# Antibody substitutions at the interface with a bacterial calcium-binding protein

Target sequence: MGMLGKAELEAMIDEATVDAYNEDEQLTGLLTMLQENLDVPFTTAVLGVEVTVRGVDLTPGGQIVALCSRGSIRQSIEILELPLPTPAPEGAEWIDAYRHWAG

Starting antibody Fv: VH: QVQLVQSGAEVKKPGSSVKVSCKASGGSFIIYPLSWVRQAPGQGLEYLGWIKAIYDRTKYNEKFKGRVTITADKSTSTAYMELSSLRSEDTAVYYCARLLGSGPWSPRRGAYWGQGTMVTVSS VL: DVVMTQSPLSLPVTLGQPASISCRSSQSLDLESGNTRFYWFQQRPGQSPRRLIYKVSNRDSGVPDRFSGSGSGTDFTLKISRVEAEDVGVYYCMQRLQSLYTFGQGTKLEIK

This is the structural model for those sequences.
């Protein structure tokens, strides 16, 4: 199931950002939910190339990224641009919450 | 304050079923996975499964496949664990727990355990 | 399935002395950015468990600083720098890689 309603996404955001006073703290809250809940590792295809997602992190510029690898090659991809496999990994609902928060 | 309050002790005969409830208060019920864990007398912790009430999605320990059913009622913030075809080795304290939750600035994001429900299976 | 093996299973300790509990997983639990999904729980006699340590080394609120966690890969350790009477109980490690939760068999800490 990949489709949540607005009310559900807002409840997730409210929990992720509880007691956060600014956007940087809100972003950290959403990052923390992704790090806690998104099942990693998982594989996905980016432009037909299989990569392994090993985690999520935050860039200095305030973007949540997937930490991807293929063999010894490492690359970060913005989590909102990452194609998800079918079925999506457990915890992928937090990507939807982050997308909703980001507008 | 987050609390998980469970239903009272049960005495059951072999072959029957038990349904234990767990009511959550003081925090979001639908967001975090709510887990069920049991502990037989003098033994360690054994994981049964979890529910995410937001999707009504469950995941079970394969050891218990077909015997355990975890459900949730969002309107009452209550989860239930039902274990069927009870045997004497199912005698245990059954806990509901929120095992996830972390964050530096809010106590609502911590981990919490219910008080446990003793289920005794005897003839 | 990931198997979690604790040692020792029984740990008698003199009050005021250090204690160390090891937990080994059957496969690496490493994730990037220090987000390894490894936890320690304490269960005092007659009580529900409580979480002590999340993500290998982070103490939960209200956990005394004499408790510390460390490790990576397959090997993890809980240390108590000076054991107090209230530390009596059973300690469990847990992993939840891929939302599959498994506990170690427990380490019973007792005062000798």
């Amino acid at each position: 199931m990949g489709m949540l309603g607005k009310a559900e996404l807002e409840a997730m955001i409210d929990e992720a950002t509880v007691d956060a006073y600014n956007e940087d703290e809100q972003l950290t809250g959403l990052l923390t939910m992704l790090q806690e809940n998104l099942d990693v590792p998982f594989t996905t295809a980016v432009l037909g190339v299989e990569v392994t997602v090993r985690g999520v992190d935050l860039t200095p510029g305030g973007q949540i990224v997937a930490l991807c690898s293929r063999g010894s090659i490492r690359q970060s991809i913005e989590i909102l641009e990452l194609p998800l496999p079918t079925p999506a990994p457990e915890g992928a609902e937090w990507i939807d919450a982050y997308r909703h928060w980001a507008g | 304050q987050v609390q998980l309050v469970q239903s009272g002790a049960e005495v059951k005969k072999p072959g029957s079923s038990v349904k234990v409830s767990c009511k959550a208060s003081g925090g979001s019920f639908i967001i975090y996975p709510l887990s069920w864990v049991r502990q037989a007398p003098g033994q360690g912790l054994e994981y049964l499964g979890w529910i995410k009430a937001i999707y009504d999605r469950t995941k079970y320990n394969e050891k218990f496949k077909g015997r355990v059913t975890i459900t949730a009622d969002k309107s009452t913030s209550t989860a239930y664990m039902e274990l069927s075809s009870l045997r004497s080795e199912d005698t245990a304290v059954y806990y509901c727990a929120r095992l996830l939750g972390s964050g530096p600035w809010s106590p609502r994001r911590g981990a919490y355990w219910g008080q446990g429900t003793m289920v005794t299976v005897s003839s | 399935d990931v198997v979690m093996t604790q040692s020792p299973l029984s740990l008698p300790v003199t009050l005021g002395q250090p204690a160390s509990i090891s937990c080994r997983s059957s496969q690496s639990l490493d994730l990037e950015s220090g987000n390894t999904r490894f936890y320690w729980f304490q269960q005092r006699p007659g009580q529900s468990p409580r979480r002590l340590i999340y993500k290998v080394s982070n103490r939960d609120s209200g956990v005394p600083d004499r408790f510390s966690g460390s490790g990576s890969g397959t090997d993890f350790t809980l240390k108590i720098s000076r054991v107090e009477a209230e530390d009596v109980g059973v300690y469990y490690c847990m992993q939840r890689l891929q939302s599959l939760y498994t506990f170690g068999q427990g380490t019973k800490l007792e005062i000798k």

Residues are numbered sequentially along each chain. H: and L: mark the antibody's heavy and light chains, and unprefixed residues belong to the target.

The site on this calcium-binding protein consisted mostly of helices and loops. Acidic residues, including E15, E36, D39, E90 and E93, lay among nonpolar ones such as L4, M12 and M33. All structures and binding effects described here were computed rather than measured.

## 1. L:Q98

Substituting Q to N at position 98, in CDR-L3, did essentially nothing to predicted binding. Glutamine had hydrogen-bonded to the backbone of V40 and P41, whereas the shorter asparagine only grazed D39 and V40. Those bonds appeared dispensable, and the starting design remained the current lead.

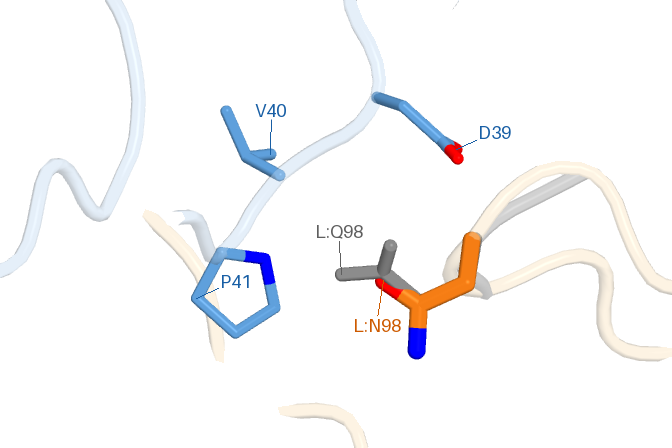
L:Q98 to N near D39, V40 and P41, with the old side chain gray, the new one orange and target residues blue. Here and below, any dashes link polar atoms that lie close in one sampled model; the text follows the consensus of the predictions, so the two can differ.

## 2. L:S99

Changing S to D at position 99, in CDR-L3, was expected to make binding neither stronger nor weaker. Serine's hydrogen bonds to D39 gave way to a close approach of like charges, and the L:R37–D39 and H:R108–E15 salt bridges disappeared. L:R37 gained a bond to the E36 backbone, but the contacts did not readily explain the tolerance. Serine was retained.

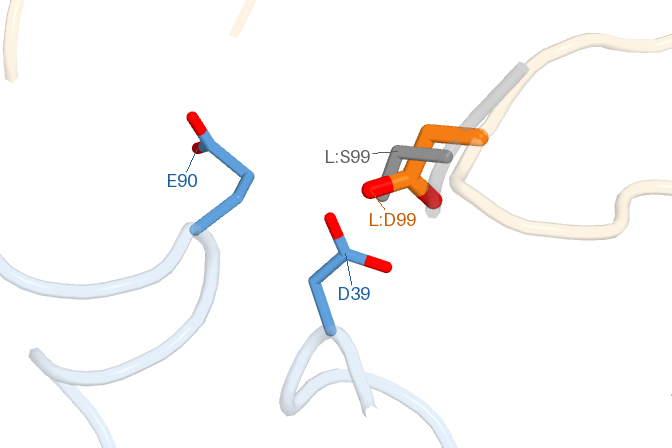
L:S99 to D, with D39 and E90.

## 3. H:I31

The variant with I to V at position 31, in CDR-H1, was compared with the current lead, and its modelled binding was judged better. Valine kept the packing on M12, E15 and W94 but gave up A11, while L:E32 gained a salt bridge to R54. The smaller branched side chain may have fitted more easily against the helices. This variant became the current lead.

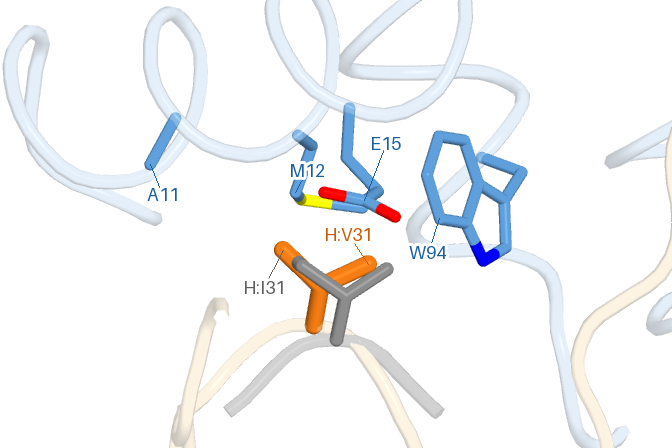
H:I31 to V among A11, M12, E15 and W94.

## 4. H:I54

With I to Y at position 54, in CDR-H2, predicted affinity worsened. Tyrosine preserved the packing on L4 and M12 and added E93, so lost contacts were not the explanation. Its bulky ring possibly suited this nonpolar patch less well than isoleucine, which was kept.

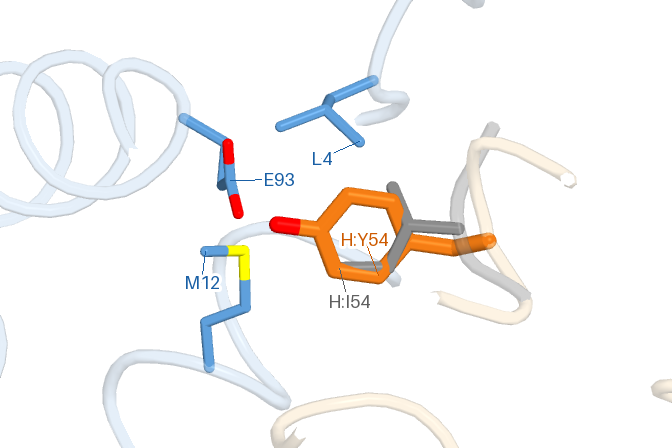
H:I54 to Y beside L4, M12 and E93.

## 5. L:Y39

The variant with Y to T at position 39, in CDR-L1, looked like neither a better nor a worse binder in the model. Tyrosine had only brushed E36, and threonine made no stable target contact, consistent with a peripheral position. The substitution was not carried forward.

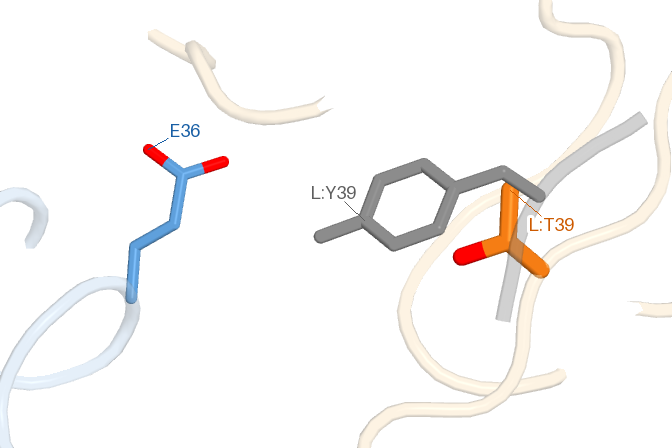
L:Y39 to T, with E36.

## 6. H:Y55

Substituting Y to L at position 55, in CDR-H2, improved predicted binding. Tyrosine had rested against M1, G2, L4 and E93, while leucine kept only L4 and E93. A compact aliphatic group may have matched L4 better, with contact at the target's extreme N-terminus worth little. Leucine joined H:V31 in the current lead.

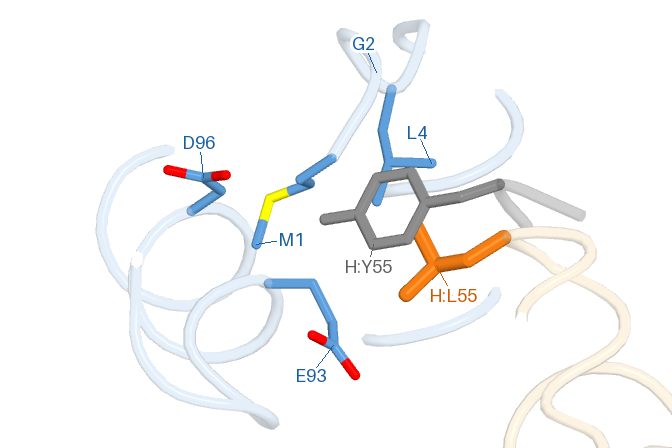
H:Y55 to L near M1, G2, L4 and E93.

## 7. H:R57

There was reason to expect that R to Y at position 57, in CDR-H2, weakened binding. Tyrosine packed against M1 and E90 and exchanged arginine's salt bridge to E90 for a hydrogen bond. The H:K52–E90 and L:R37–D39 bridges also disappeared, although H:K59 gained one to E90. This acidic loop seemed to prefer a positive partner at position 57, and arginine stayed.

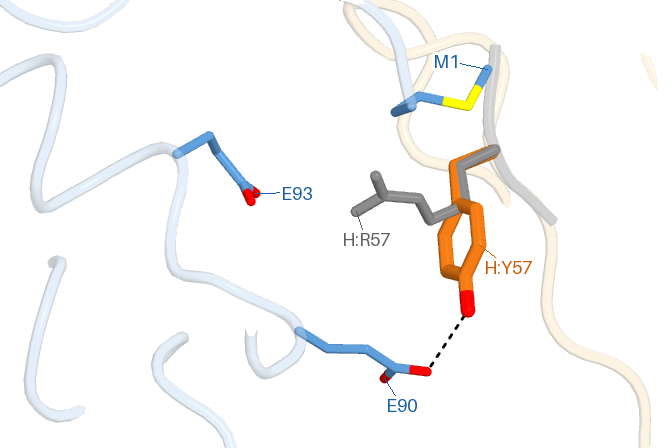
H:R57 to Y, with M1, E90 and E93.

## 8. L:S99

The variant with S to Q at position 99, in CDR-L3, was judged equivalent to the current lead in computed binding. Glutamine gave up the hydrogen bonds to D39 and lay against E90 instead. As with aspartate, serine's bonds appeared nonessential. The current lead was unchanged.

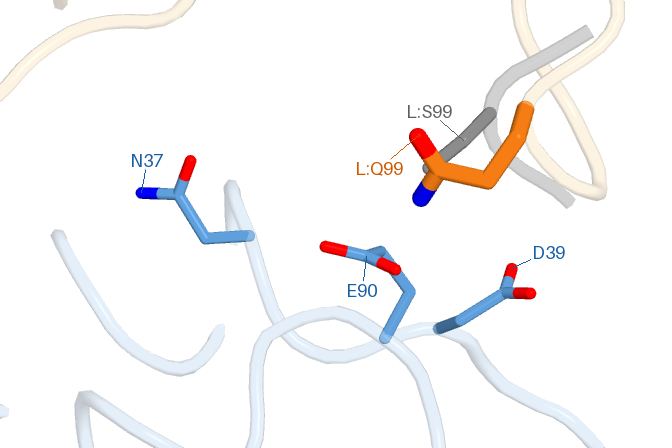
L:S99 to Q near N37, D39 and E90.

## 9. L:L31

With L to T at position 31, in CDR-L1, predicted affinity was maintained. Leucine's packing on V40 was replaced by a glancing contact with R54, and H:W105 gained contact with E25. The V40 contact was probably minor or compensated. Leucine was kept.

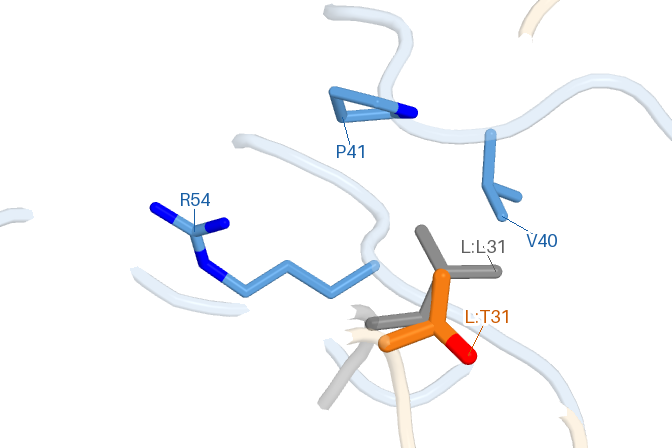
L:L31 to T, with V40, P41 and R54.

## 10. H:W105

In the model, W to Y at position 105, in CDR-H3, gave neither a better nor a worse binder. Tryptophan had covered D19, T28 and G29 and hydrogen-bonded to the V18 backbone, whereas tyrosine lay on D19 and E25. This surface apparently accepted either aromatic ring. Tryptophan remained.

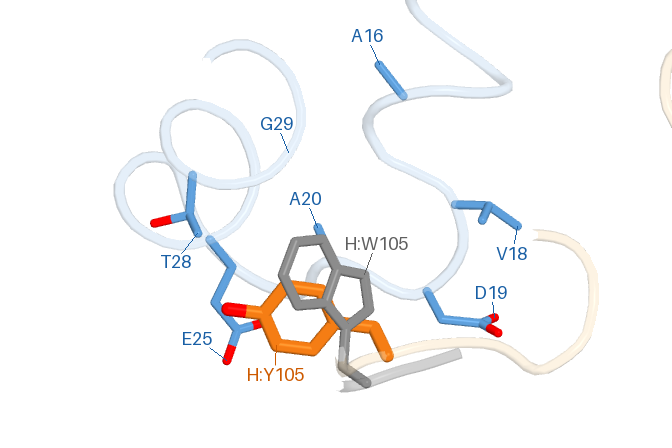
H:W105 to Y among V18, D19, E25, T28 and G29.

## 11. L:E32

Substituting E to Y at position 32, in CDR-L1, had essentially no effect on predicted binding. Salt bridges to R54 and R74 gave way to hydrogen bonds with the R54 backbone and R74, plus added packing on L67, S69 and R74. The gains may have offset the lost charge pairing. Glutamate was retained.

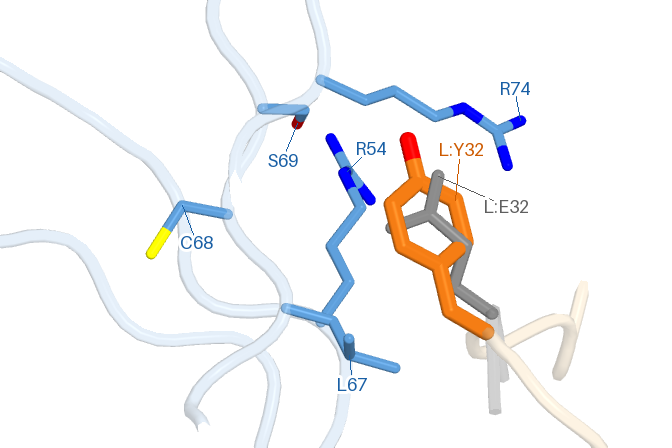
L:E32 to Y beside R54, L67, S69 and R74.

## 12. H:S28

Changing S to K at position 28, in CDR-H1, was expected neither to strengthen nor to weaken binding. Lysine touched E15 as serine had, without forming a salt bridge, and H:R108 lost its own bridge to E15. Extra positive charge brought no evident benefit and was not adopted.

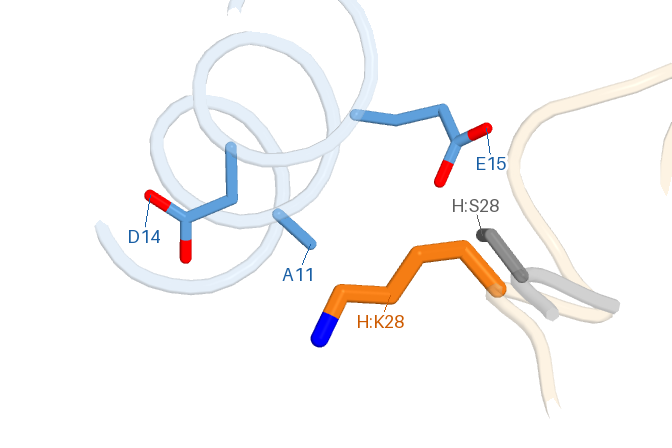
H:S28 to K near A11, D14 and E15.

## 13. H:S106

The variant with S to T at position 106, in CDR-H3, was judged level with the current lead in modelled binding. Both residues packed against D19 and hydrogen-bonded to it, as their shared hydroxyl chemistry would suggest. Serine stayed.

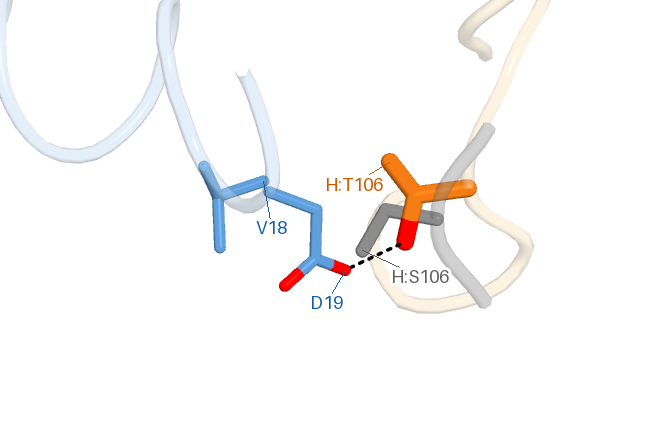
H:S106 to T, with V18 and D19.

## 14. H:K52

With K to N at position 52, in CDR-H2, predicted affinity worsened greatly. Lysine had packed against E90 and formed salt bridges to E90 and E93, while asparagine offered only a hydrogen bond to E93. Neighbouring H:I54 and H:L55 lost contact with E8 and L4 respectively, and the H:R108–E15 bridge disappeared. Lysine's reach and charge probably anchored the loop, and it was retained.

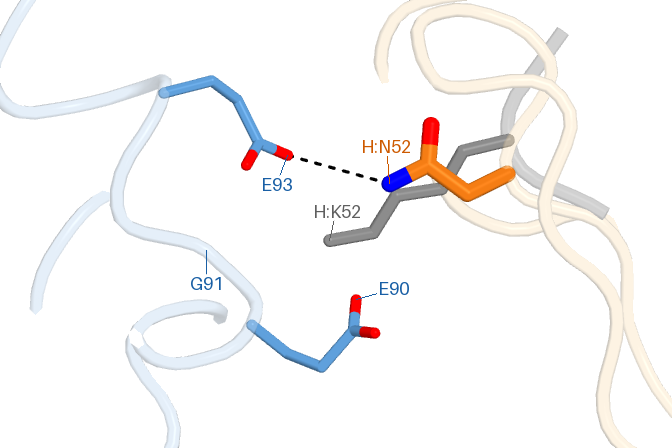
H:K52 to N beside E90, G91 and E93.

## 15. H:R109

The variant with R to Y at position 109, in CDR-H3, looked no different from the current lead in predicted binding. Tyrosine lost contact with T32 but preserved the bond to the A16 backbone and the packing on V18, neither of which requires a charge. It was not carried forward.

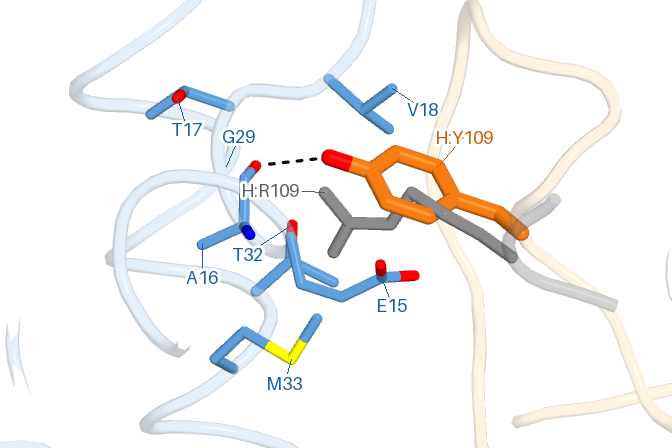
H:R109 to Y near A16, V18 and T32.

## 16. L:R96

Substituting R to Y at position 96, in CDR-L3, left computed binding essentially unchanged. Arginine had packed against E36 and bonded to its backbone, whereas tyrosine only skimmed E36 and N37. The contacts did not explain why this loss was tolerated. Arginine was kept.

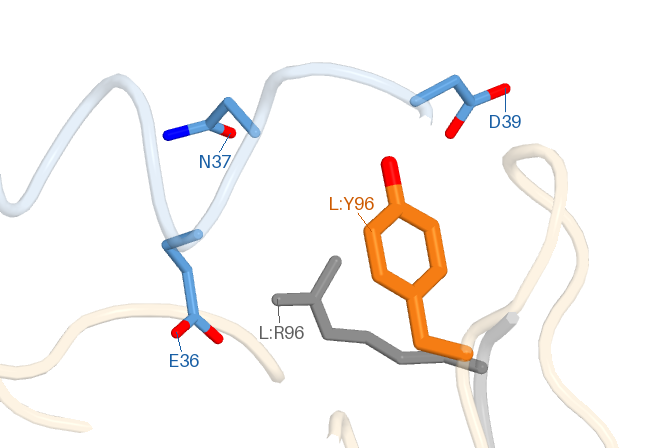
L:R96 to Y, with E36, N37 and D39.

## 17. H:G103

There was reason to expect that G to L at position 103, in CDR-H3, strengthened binding. Glycine had made no lasting target contact, but leucine settled against E15, A16, G29, T32 and M33. Covering this largely nonpolar surface between helices apparently outweighed the lost hydrogen bonds from H:S106 to D19 and H:R109 to A16. This variant became the current lead.

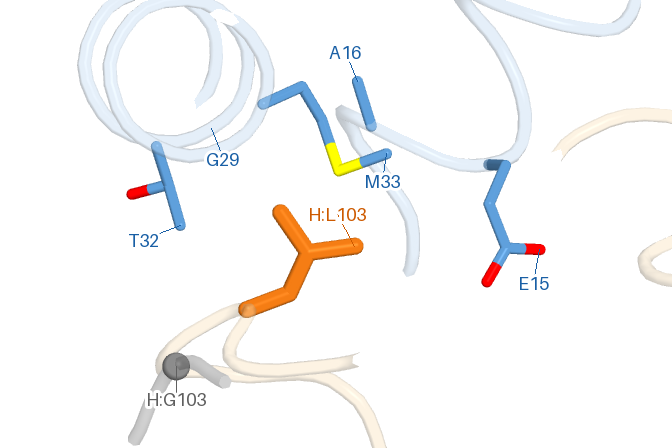
H:G103 to L among E15, A16, G29, T32 and M33.

## 18. H:G101

The variant with G to D at position 101, in CDR-H3, was judged worse than the current lead in predicted binding. Glycine's backbone hydrogen bond to E36 disappeared, as did the H:S102 bonds to E36 and the H:L103 packing on M33. A carboxylate beside E36 probably disturbed the loop through repulsion or crowding, despite a new L:R96–E36 salt bridge. Glycine was retained.

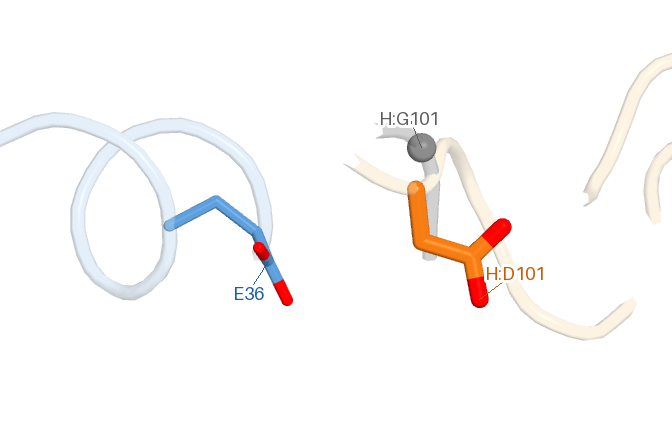
H:G101 to D, with E36.

## Final design and target preferences

The best design carried I to V at position 31, Y to L at position 55 and G to L at position 103, all in the heavy chain. Its interface was confidently modelled, and its predicted binding was far better than that of the starting design.

Final sequence: VH: QVQLVQSGAEVKKPGSSVKVSCKASGGSFIVYPLSWVRQAPGQGLEYLGWIKAILDRTKYNEKFKGRVTITADKSTSTAYMELSSLRSEDTAVYYCARLLGSLPWSPRRGAYWGQGTMVTVSS VL: DVVMTQSPLSLPVTLGQPASISCRSSQSLDLESGNTRFYWFQQRPGQSPRRLIYKVSNRDSGVPDRFSGSGSGTDFTLKISRVEAEDVGVYYCMQRLQSLYTFGQGTKLEIK

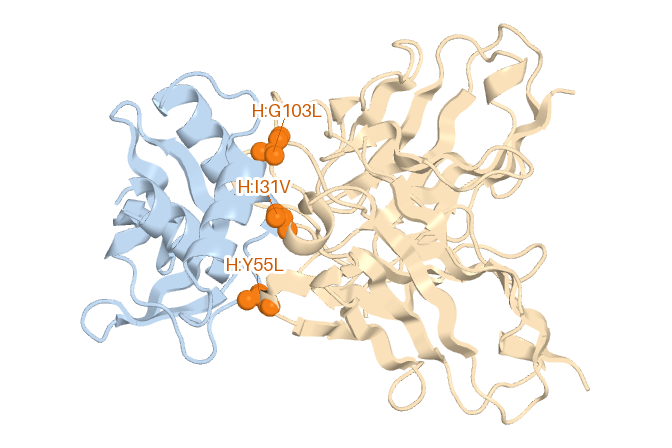
The final complex, with the target pale blue, the antibody pale orange and side chains that differ from the start as orange spheres.

The predictions favored long, positive side chains facing the acidic E90 and E93 region, above all H:K52 and also H:R57. Against the nonpolar patches they favored aliphatic residues: H:V31 at M12 and W94, H:I54 at M12, H:L55 at L4, and H:L103 between A16 and M33. They also favored glycine over aspartate at heavy-chain position 101, where the backbone and neighbouring H:S102 bonded to E36.

The choices to avoid, by the same predictions, were a short neutral residue at heavy-chain position 52, tyrosine at 54, 55 or 57, and an acid at 101. The tested light-chain positions and heavy-chain positions 28, 105, 106 and 109 tolerated their substitutions without gain. Overall, modelled binding appeared to depend more on well-placed charge and side-chain fit than on simply adding contacts.